# Changing a minibinder against a Spirochaetia PilZ domain-containing protein

The target is a PilZ domain-containing protein from Spirochaetia.

Target sequence: MGGGSRNREDNLSQEKRQHPRLPFKRQLTIFAESPQLKKTIEYDATGINLSRGGILLSSRADFAEGTRCTLTFHDVNESTVSRTGIIRRVQTPPDMNLPEPEHLYGIEFDDLISEEALATMIGTTS

Starting minibinder: GAADDRNRYRRYVVEYEGEEYRVVYFPDEGVAFVSLRDGVRPVSAHEVLEAFPPELQRRILRVIAQ

The two are predicted to dock like this:
């Protein structure tokens, strides 16, 4: 393929390197504004995977894309860790015929987690 | 295709011991939601597959791996 005349500065390959997403199957708490209740609620959530930049989690709570949230991770090195972020994606499985459907939330953290903090969160259960 | 939407999902029905389980798989996220025919157990793929009997887990994994 003859595409060698373009300079390397116009590609985004370096910016496409993403922080790896690691399995993170832990219970956590999400605080965010409920559009129906018009106030901040606290609700249970289940982690799915975690990276330095964000988390994929599920919850039955109904939150909107663009909502700011606080996540509370329990039992991280015998302590509680909180992170703030924004809900970037909401996915809801269709046709499950449930009174309260389960939602999948992609959340971007306001600040990157350090590599050391990430390792502590995924590898420590004590 | 008609959409560059990464919210695509695939639906399956898996039969196990006379019960039908609905499965909705989000391939971009690697997550499946599994519910009984009457809507009893919606869970993430990792929780569902760890919580269900091994034979049911295997059947679900087969359909979503296609």

Every structure and binding outcome described here comes from computational prediction, not measurement.

## The fourth strand and the target's 91–99 stretch

Round 1. The binder's fourth strand starts with little contact: G39 grazes target L98, P42 grazes target E102, and S44 has no steady partner. What follows from G to E at position 39, P to A at position 42 and S to E at position 44?

Prediction: Affinity rises. E44 forms a salt bridge with target K25, packs against I48 and hydrogen-bonds to N49, while E39 and A42 make only faint contacts. Elsewhere, binder R22 and S35 gain contacts with target M96, and binder D28 pairs with target R89. The longer, acidic E44 probably helps, though its effect is not isolated. This design becomes the incumbent, the basis for further changes until another beats it.

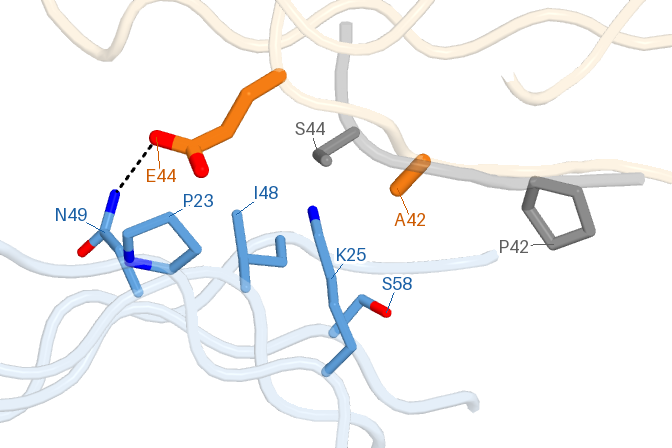
S to E at position 44 and P to A at position 42 near target K25, I48 and N49, with old side chains gray, new ones orange and target residues blue. Only one of the repeated predictions is pictured each time, with dashes for its possible hydrogen bonds; some don't hold up in repeat predictions, and the text doesn't count them.

Round 2. Binder Y9 and R11 rest against target P94, R11 also pairs with D95, and binder E39 brushes target L98. How does the incumbent respond to Y to F at position 9, R to D at position 11 and E to D at position 39?

Prediction: Binding is greatly reduced, with no reliable bound structure. The likeliest culprit among the three is D11, which would put a negative charge beside target D95.

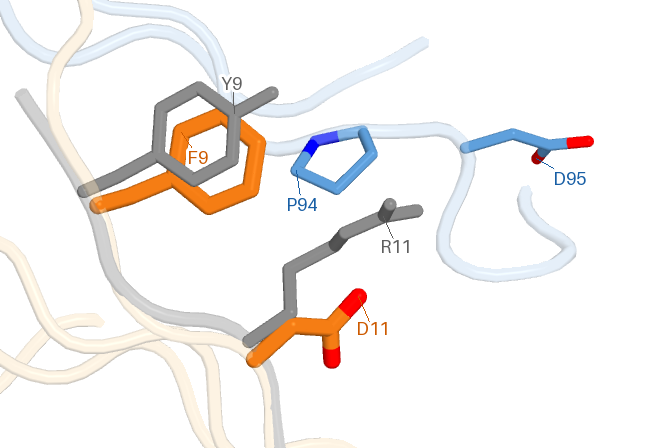
R to D at position 11 and Y to F at position 9, with target P94 and D95.

Round 3. Binder R11 contacts target P94 and D95, while binder V43 skims target K25 and E47 forms a salt bridge with it. What about R to Q at position 11, V to G at position 43 and E to Y at position 47?

Prediction: Affinity falls sharply, and the binder cannot be placed with confidence. Two salt bridges lose their binder partners, and glycine may loosen the strand, but these effects cannot be separated.

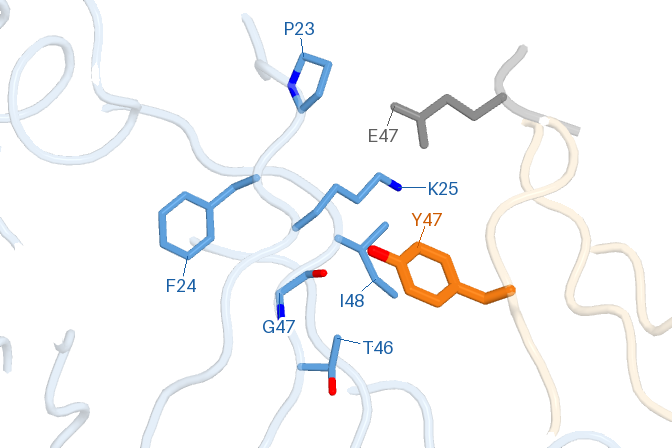
E to Y at position 47, laid onto the earlier pose, with target P23, K25 and I48.

Round 4. R22, on the binder's second strand, lies against target M96. What does R to E at position 22 do?

Prediction: This change alone brings a steep fall in affinity and leaves no dependable pose. Glutamate offers less side chain to cover M96 and may be repelled by nearby target D95.

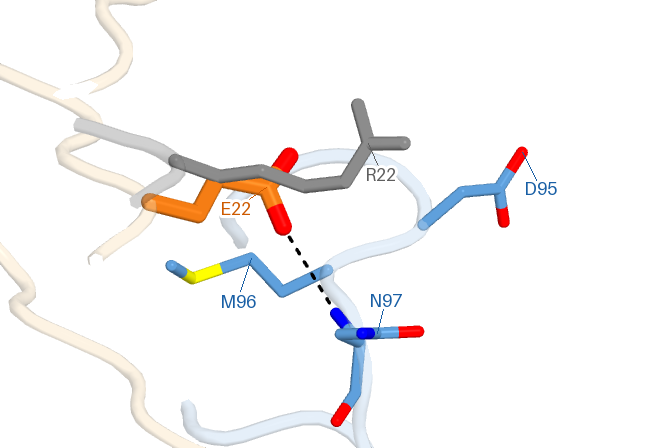
R to E at position 22, with target D95, M96 and N97.

Round 5. Binder D38 sits in a loop against target P99. What is the effect of D to R at position 38?

Prediction: Binding is reduced. R38 only grazes target L98 and P99, suggesting that a long, positive side chain fits this turn less well.

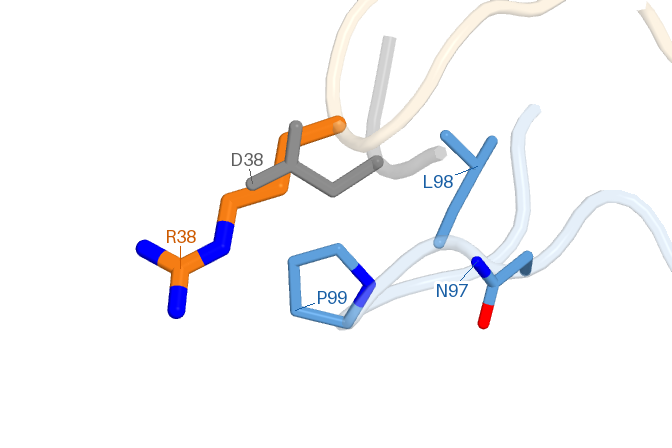
D to R at position 38, with target N97, L98 and P99.

Round 6. In the same binder loop, R37 lightly touches target M96, N97 and L98. How does R to F at position 37 fare?

Prediction: Affinity drops a long way. F37 still brushes target M96 and N97, but binder D38 loses its packing on target P99. The ring may disturb the loop, although such sparse contacts hardly explain so large a loss.

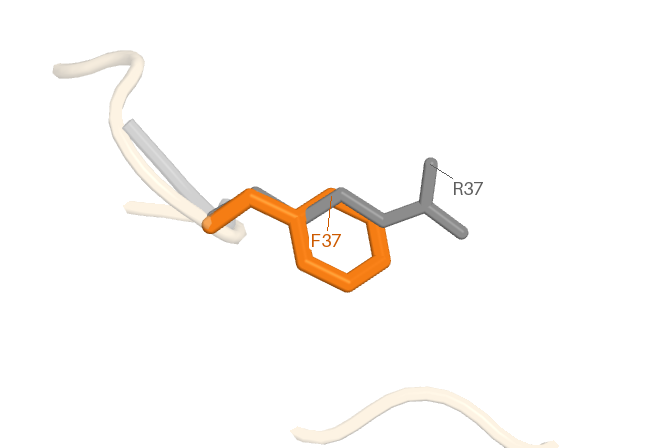
R to F at position 37, with no target residue close enough to draw.

## The rim and the central strands

Round 7. Binder R8 just reaches target Q91, while binder E44 engages target K25, I48 and N49. What happens with R to T at position 8 and E to W at position 44?

Prediction: Binding is severely reduced, and no convincing complex emerges. Bulky tryptophan cannot keep the salt bridge and plausibly crowds the site, though the change at position 8 may contribute.

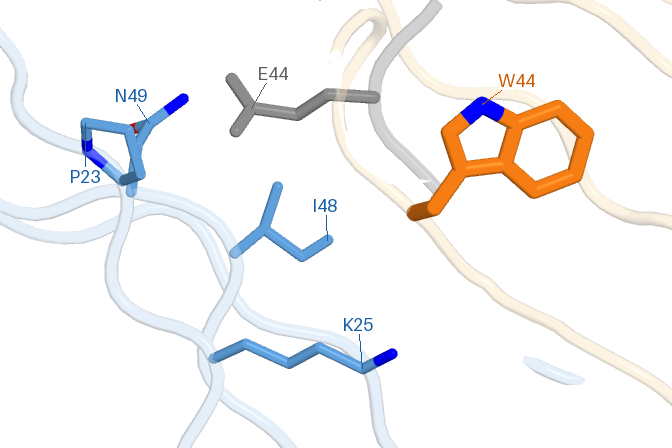
E to W at position 44, with target P23, K25, I48 and N49.

Round 8. R6, in the binder's first helix, has no lasting contact with the target. Does R to F at position 6 matter?

Prediction: Affinity falls. F6 also makes no steady contact. Binder D28 loses its salt bridge to target R89, while binder E29 gains a hydrogen bond to target Q91. Any effect seems indirect, and these contacts do not settle its cause.

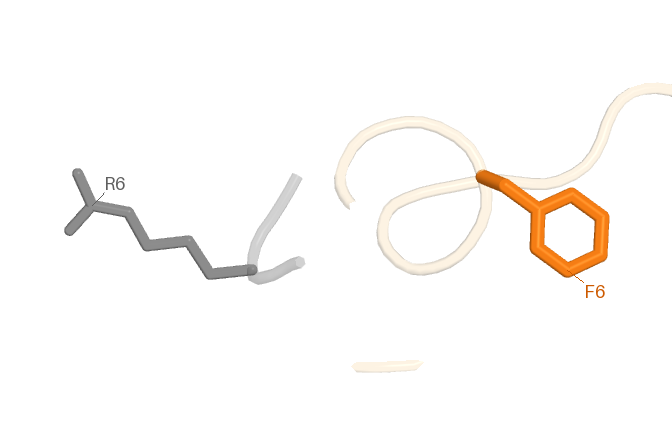
R to F at position 6, with no target residue close enough to draw.

Round 9. F33, on the binder's third strand, packs against target P93, E102 and L104. What comes of F to M at position 33?

Prediction: Binding is improved, and M33 joins the incumbent. It keeps target P93 and E102 and trades L104 for M96. Binder Y9, E29 and S35 gain contacts with target P93, Q91 and L98 respectively, although binder E44 leaves target I48. A flexible hydrophobic chain may let the sheet settle against the target loop better than a rigid ring does.

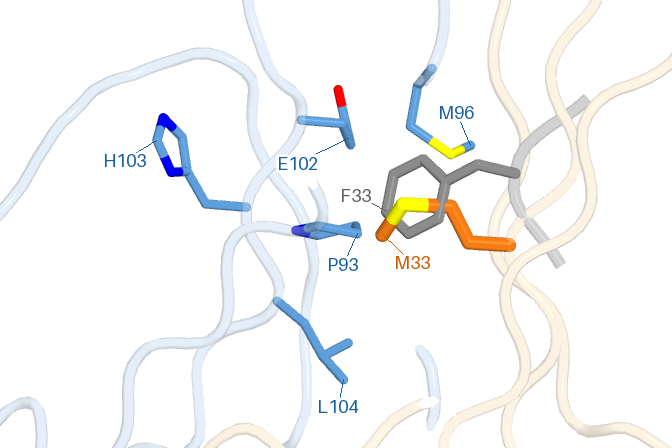
F to M at position 33, with target P93, M96, E102 and L104.

Round 10. Binder V40 nestles against target L98 and E102. What is expected of V to H at position 40?

Prediction: Affinity falls heavily, with no trustworthy pose. A larger, polar ring probably fits poorly where compact valine meets L98.

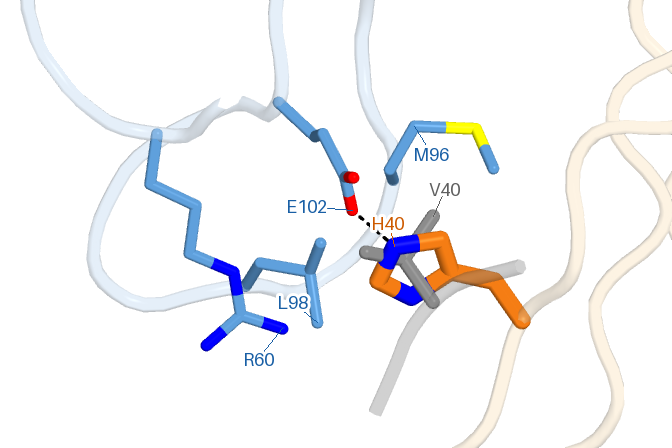
V to H at position 40, with target R60, M96, L98 and E102.

Round 11. Binder R8 brushes target Q91, binder V24 packs against target P93 and M96, and binder E44 hydrogen-bonds to target N49. What follows from R to Q at position 8, V to E at position 24 and E to K at position 44?

Prediction: Binding is much reduced, and the binder's placement is uncertain. E24 would bring charge into a hydrophobic patch, and K44 would approach the like-charged target K25. Either could be costly.

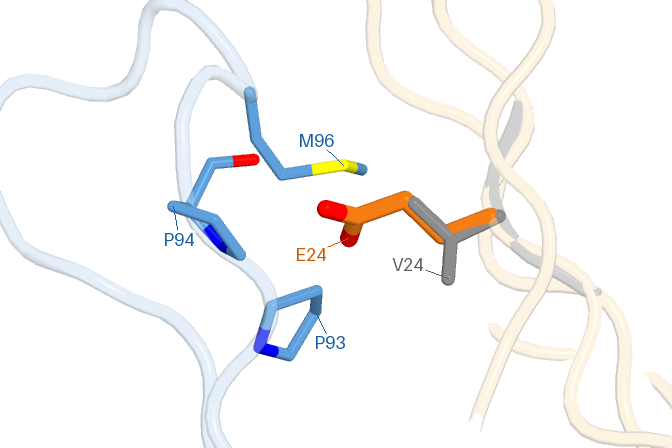
V to E at position 24, laid onto the earlier pose, with target P93, P94 and M96.

Round 12. Binder G1 has no steady partner, binder S35 hydrogen-bonds to the target M96 backbone and packs against L98, and binder E44 bonds to target N49. What about G to K at position 1, S to P at position 35 and E to Q at position 44?

Prediction: There is a large fall in affinity, without a reliable pose. Proline lacks a backbone NH and may distort the third strand, while Q44 removes a charge near target K25. Neither is tested alone.

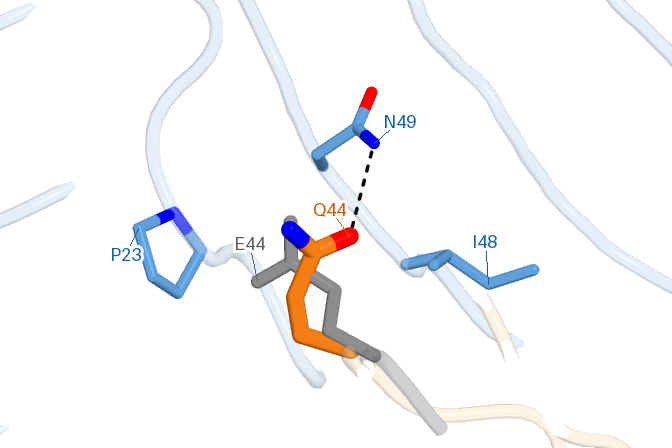
E to Q at position 44, with target P23, I48 and N49.

## The binder's loops and neighboring strands

Round 13. Binder D28 pairs with target R89, and binder R37 skims target M96, N97 and L98. How do D to I at position 28 and R to L at position 37 fare?

Prediction: Binding is reduced. I28 only grazes target R89, and L37 grazes N97 and L98. Binder R8 gains a hydrogen bond to target Q91, but binder R11 loses its pairing with target D95. The two lost salt bridges may account for the decline.

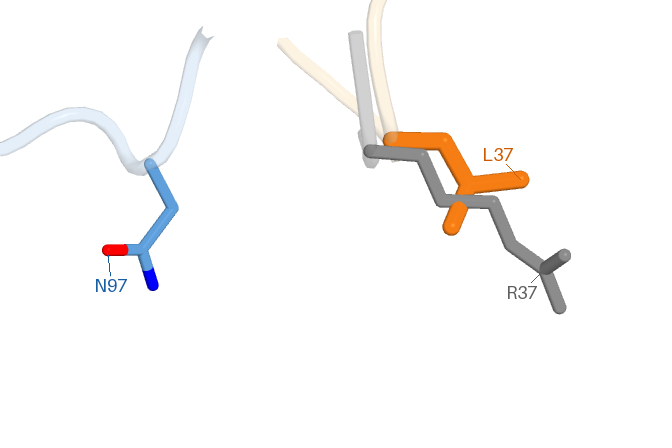
R to L at position 37, with target N97.

Round 14. Binder S35 contacts target M96 and L98, binder D38 packs against target P99 and makes a backbone hydrogen bond to R60, and binder R41 has no steady partner. What results from S to A at position 35, D to G at position 38 and R to Q at position 41?

Prediction: Affinity rises, and all three changes are kept. A35 packs against target M96 and L98, G38 retains the bond to R60, and Q41 stays out of contact. Binder R11 regains packing on target P94. A small nonpolar residue may suit the patch and glycine may ease the turn, but the credit belongs to the set.

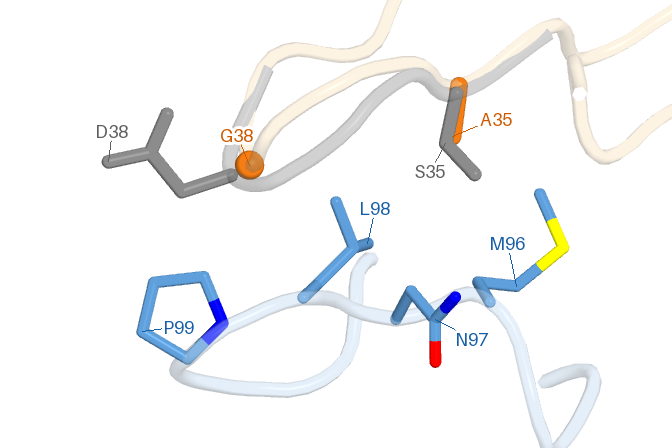
D to G at position 38 and S to A at position 35, with target M96, L98 and P99.

Round 15. Binder E47 now packs against target K25, and Q57, in the binder's second helix, has no steady contact. What do E to F at position 47 and Q to A at position 57 bring?

Prediction: Binding is improved, so both enter the incumbent. F47 packs against target P23, while A57 remains without a partner. Aromatic rings often sit well on proline, although A57 may also help. This suggests that the similar Y47 was not the main problem in round 3.

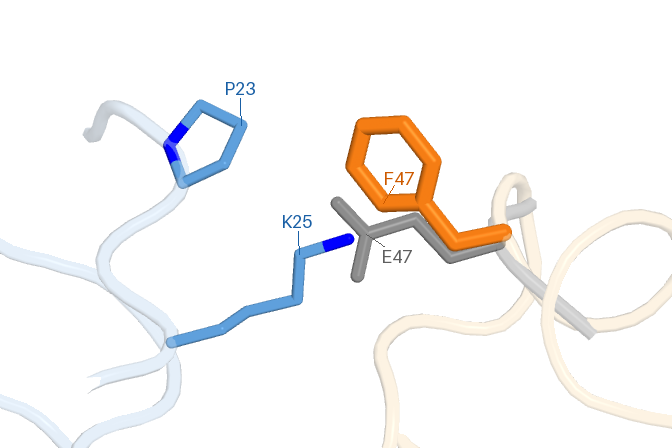
E to F at position 47, with target P23 and K25.

Round 16. Binder D28 now only brushes target R89, and binder V31 packs against target I48. What happens with D to S at position 28 and V to F at position 31?

Prediction: Affinity falls steeply, and no pose is dependable. F31 may overfill the space beside I48, though losing the charge near R89 could also count.

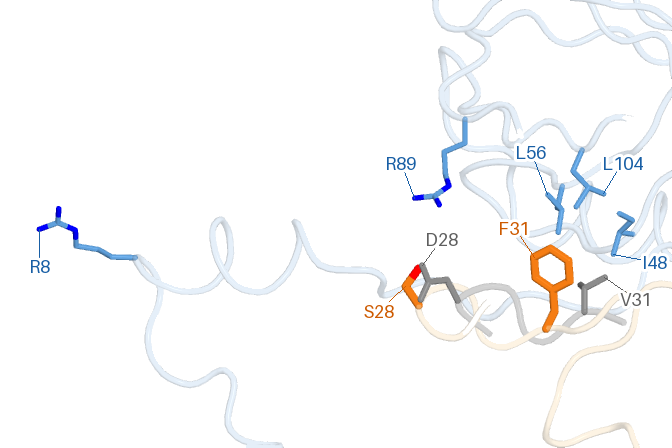
V to F at position 31 and D to S at position 28, with target I48, L56, R89 and L104.

Round 17. Binder F26 covers target Q91, P93 and L104, binder A35 meets target M96 and L98, and binder V40 meets target L98 and E102. What about F to K at position 26, A to S at position 35 and V to L at position 40?

Prediction: Binding is greatly reduced, with no credible complex. Serine served at position 35 earlier, so suspicion falls on charged K26 in a largely hydrophobic site, or on the larger L40.

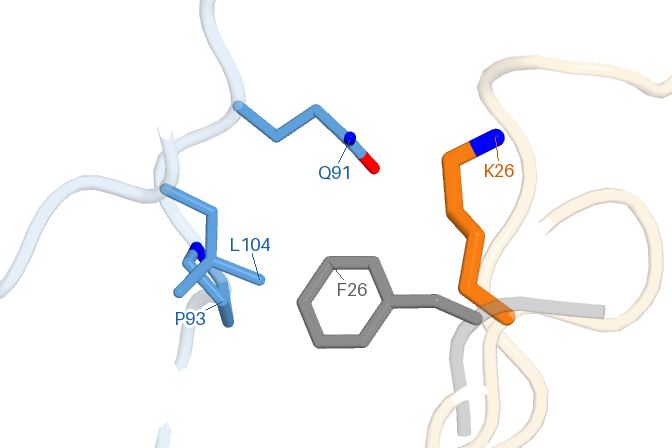
F to K at position 26, with target Q91, P93 and L104.

Round 18. Binder V24 packs against target P93 and M96, and binder A35 against target M96 and L98. What is the effect of V to L at position 24 and A to I at position 35?

Prediction: Affinity falls markedly. L24 keeps both partners, but I35 loses target L98. Binder M33 also leaves target M96, and binder R11 loses its salt bridge to target D95. The added bulk probably pushes the target loop away from the sheet.

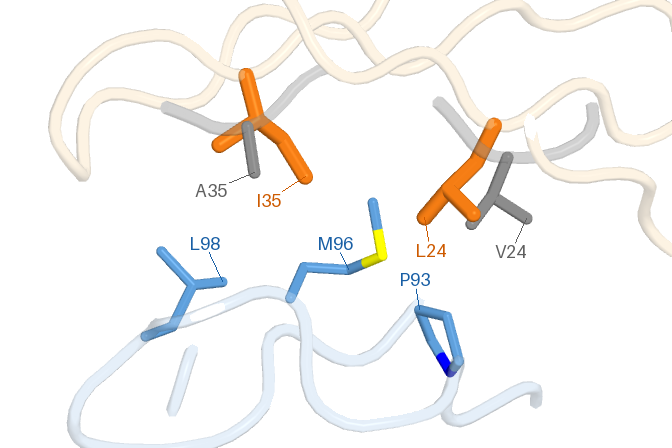
V to L at position 24 and A to I at position 35, with target P93, M96 and L98.

Round 19. Binder A35 and V40 both pack against target L98, also touching M96 and E102 respectively, and binder E39 grazes L98. What follows from A to S at position 35, E to A at position 39 and V to D at position 40?

Prediction: Binding is sharply reduced, and the binder finds no reliable position. D40 is the leading suspect, since it would set a negative charge against target L98 and acidic E102.

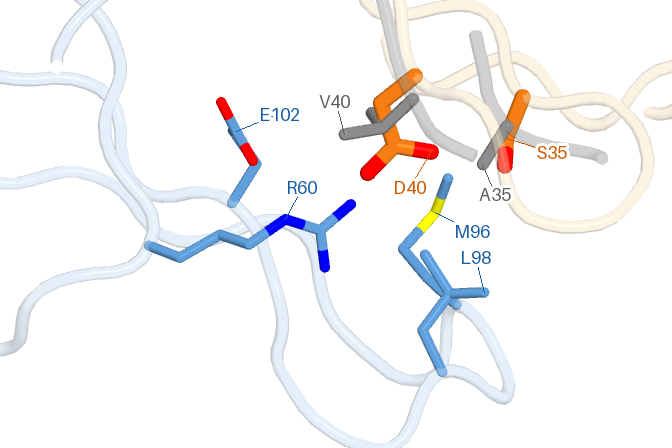
V to D at position 40 and A to S at position 35, with target R60, L98 and E102.

## What the target wants from a binder

The best design is the incumbent from round 15, which carries the changes of rounds 1, 9, 14 and 15. Its interface is modelled with confidence, and its predicted binding is much improved over the start.

Final minibinder: GAADDRNRYRRYVVEYEGEEYRVVYFPDEGVAMVALRGEVQAVEAHFVLEAFPPELARRILRVIAQ

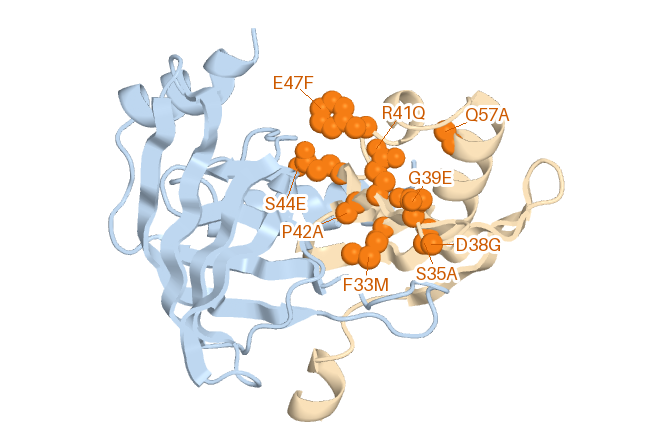
The final complex, with the target pale blue, the binder pale orange and side chains that differ from the start as orange spheres.

The predictions favor a closely fitted hydrophobic sheet against target P93, M96, L98 and L104. On the binder, that means aromatic F26, flexible M33, small A35 and compact valines at 24 and 40, with V31 against target I48. Binder Y9 and F47 add rings against target prolines.

Around this core, they favor binder R11 paired with target D95, binder R22 over target M96, and binder E29 reaching target R89 and Q91. Acidic E44 suits the site around target K25 and N49, and binder position 38 needs no side chain to bond to target R60.

They weigh against extra bulk at binder positions 24, 31, 35 and 40, charge in the hydrophobic core, acids near target D95, and hydrophobic replacements for binder R6 and R37. The evidence is firmest where single changes were tried, at positions 6, 22, 33, 37, 38 and 40.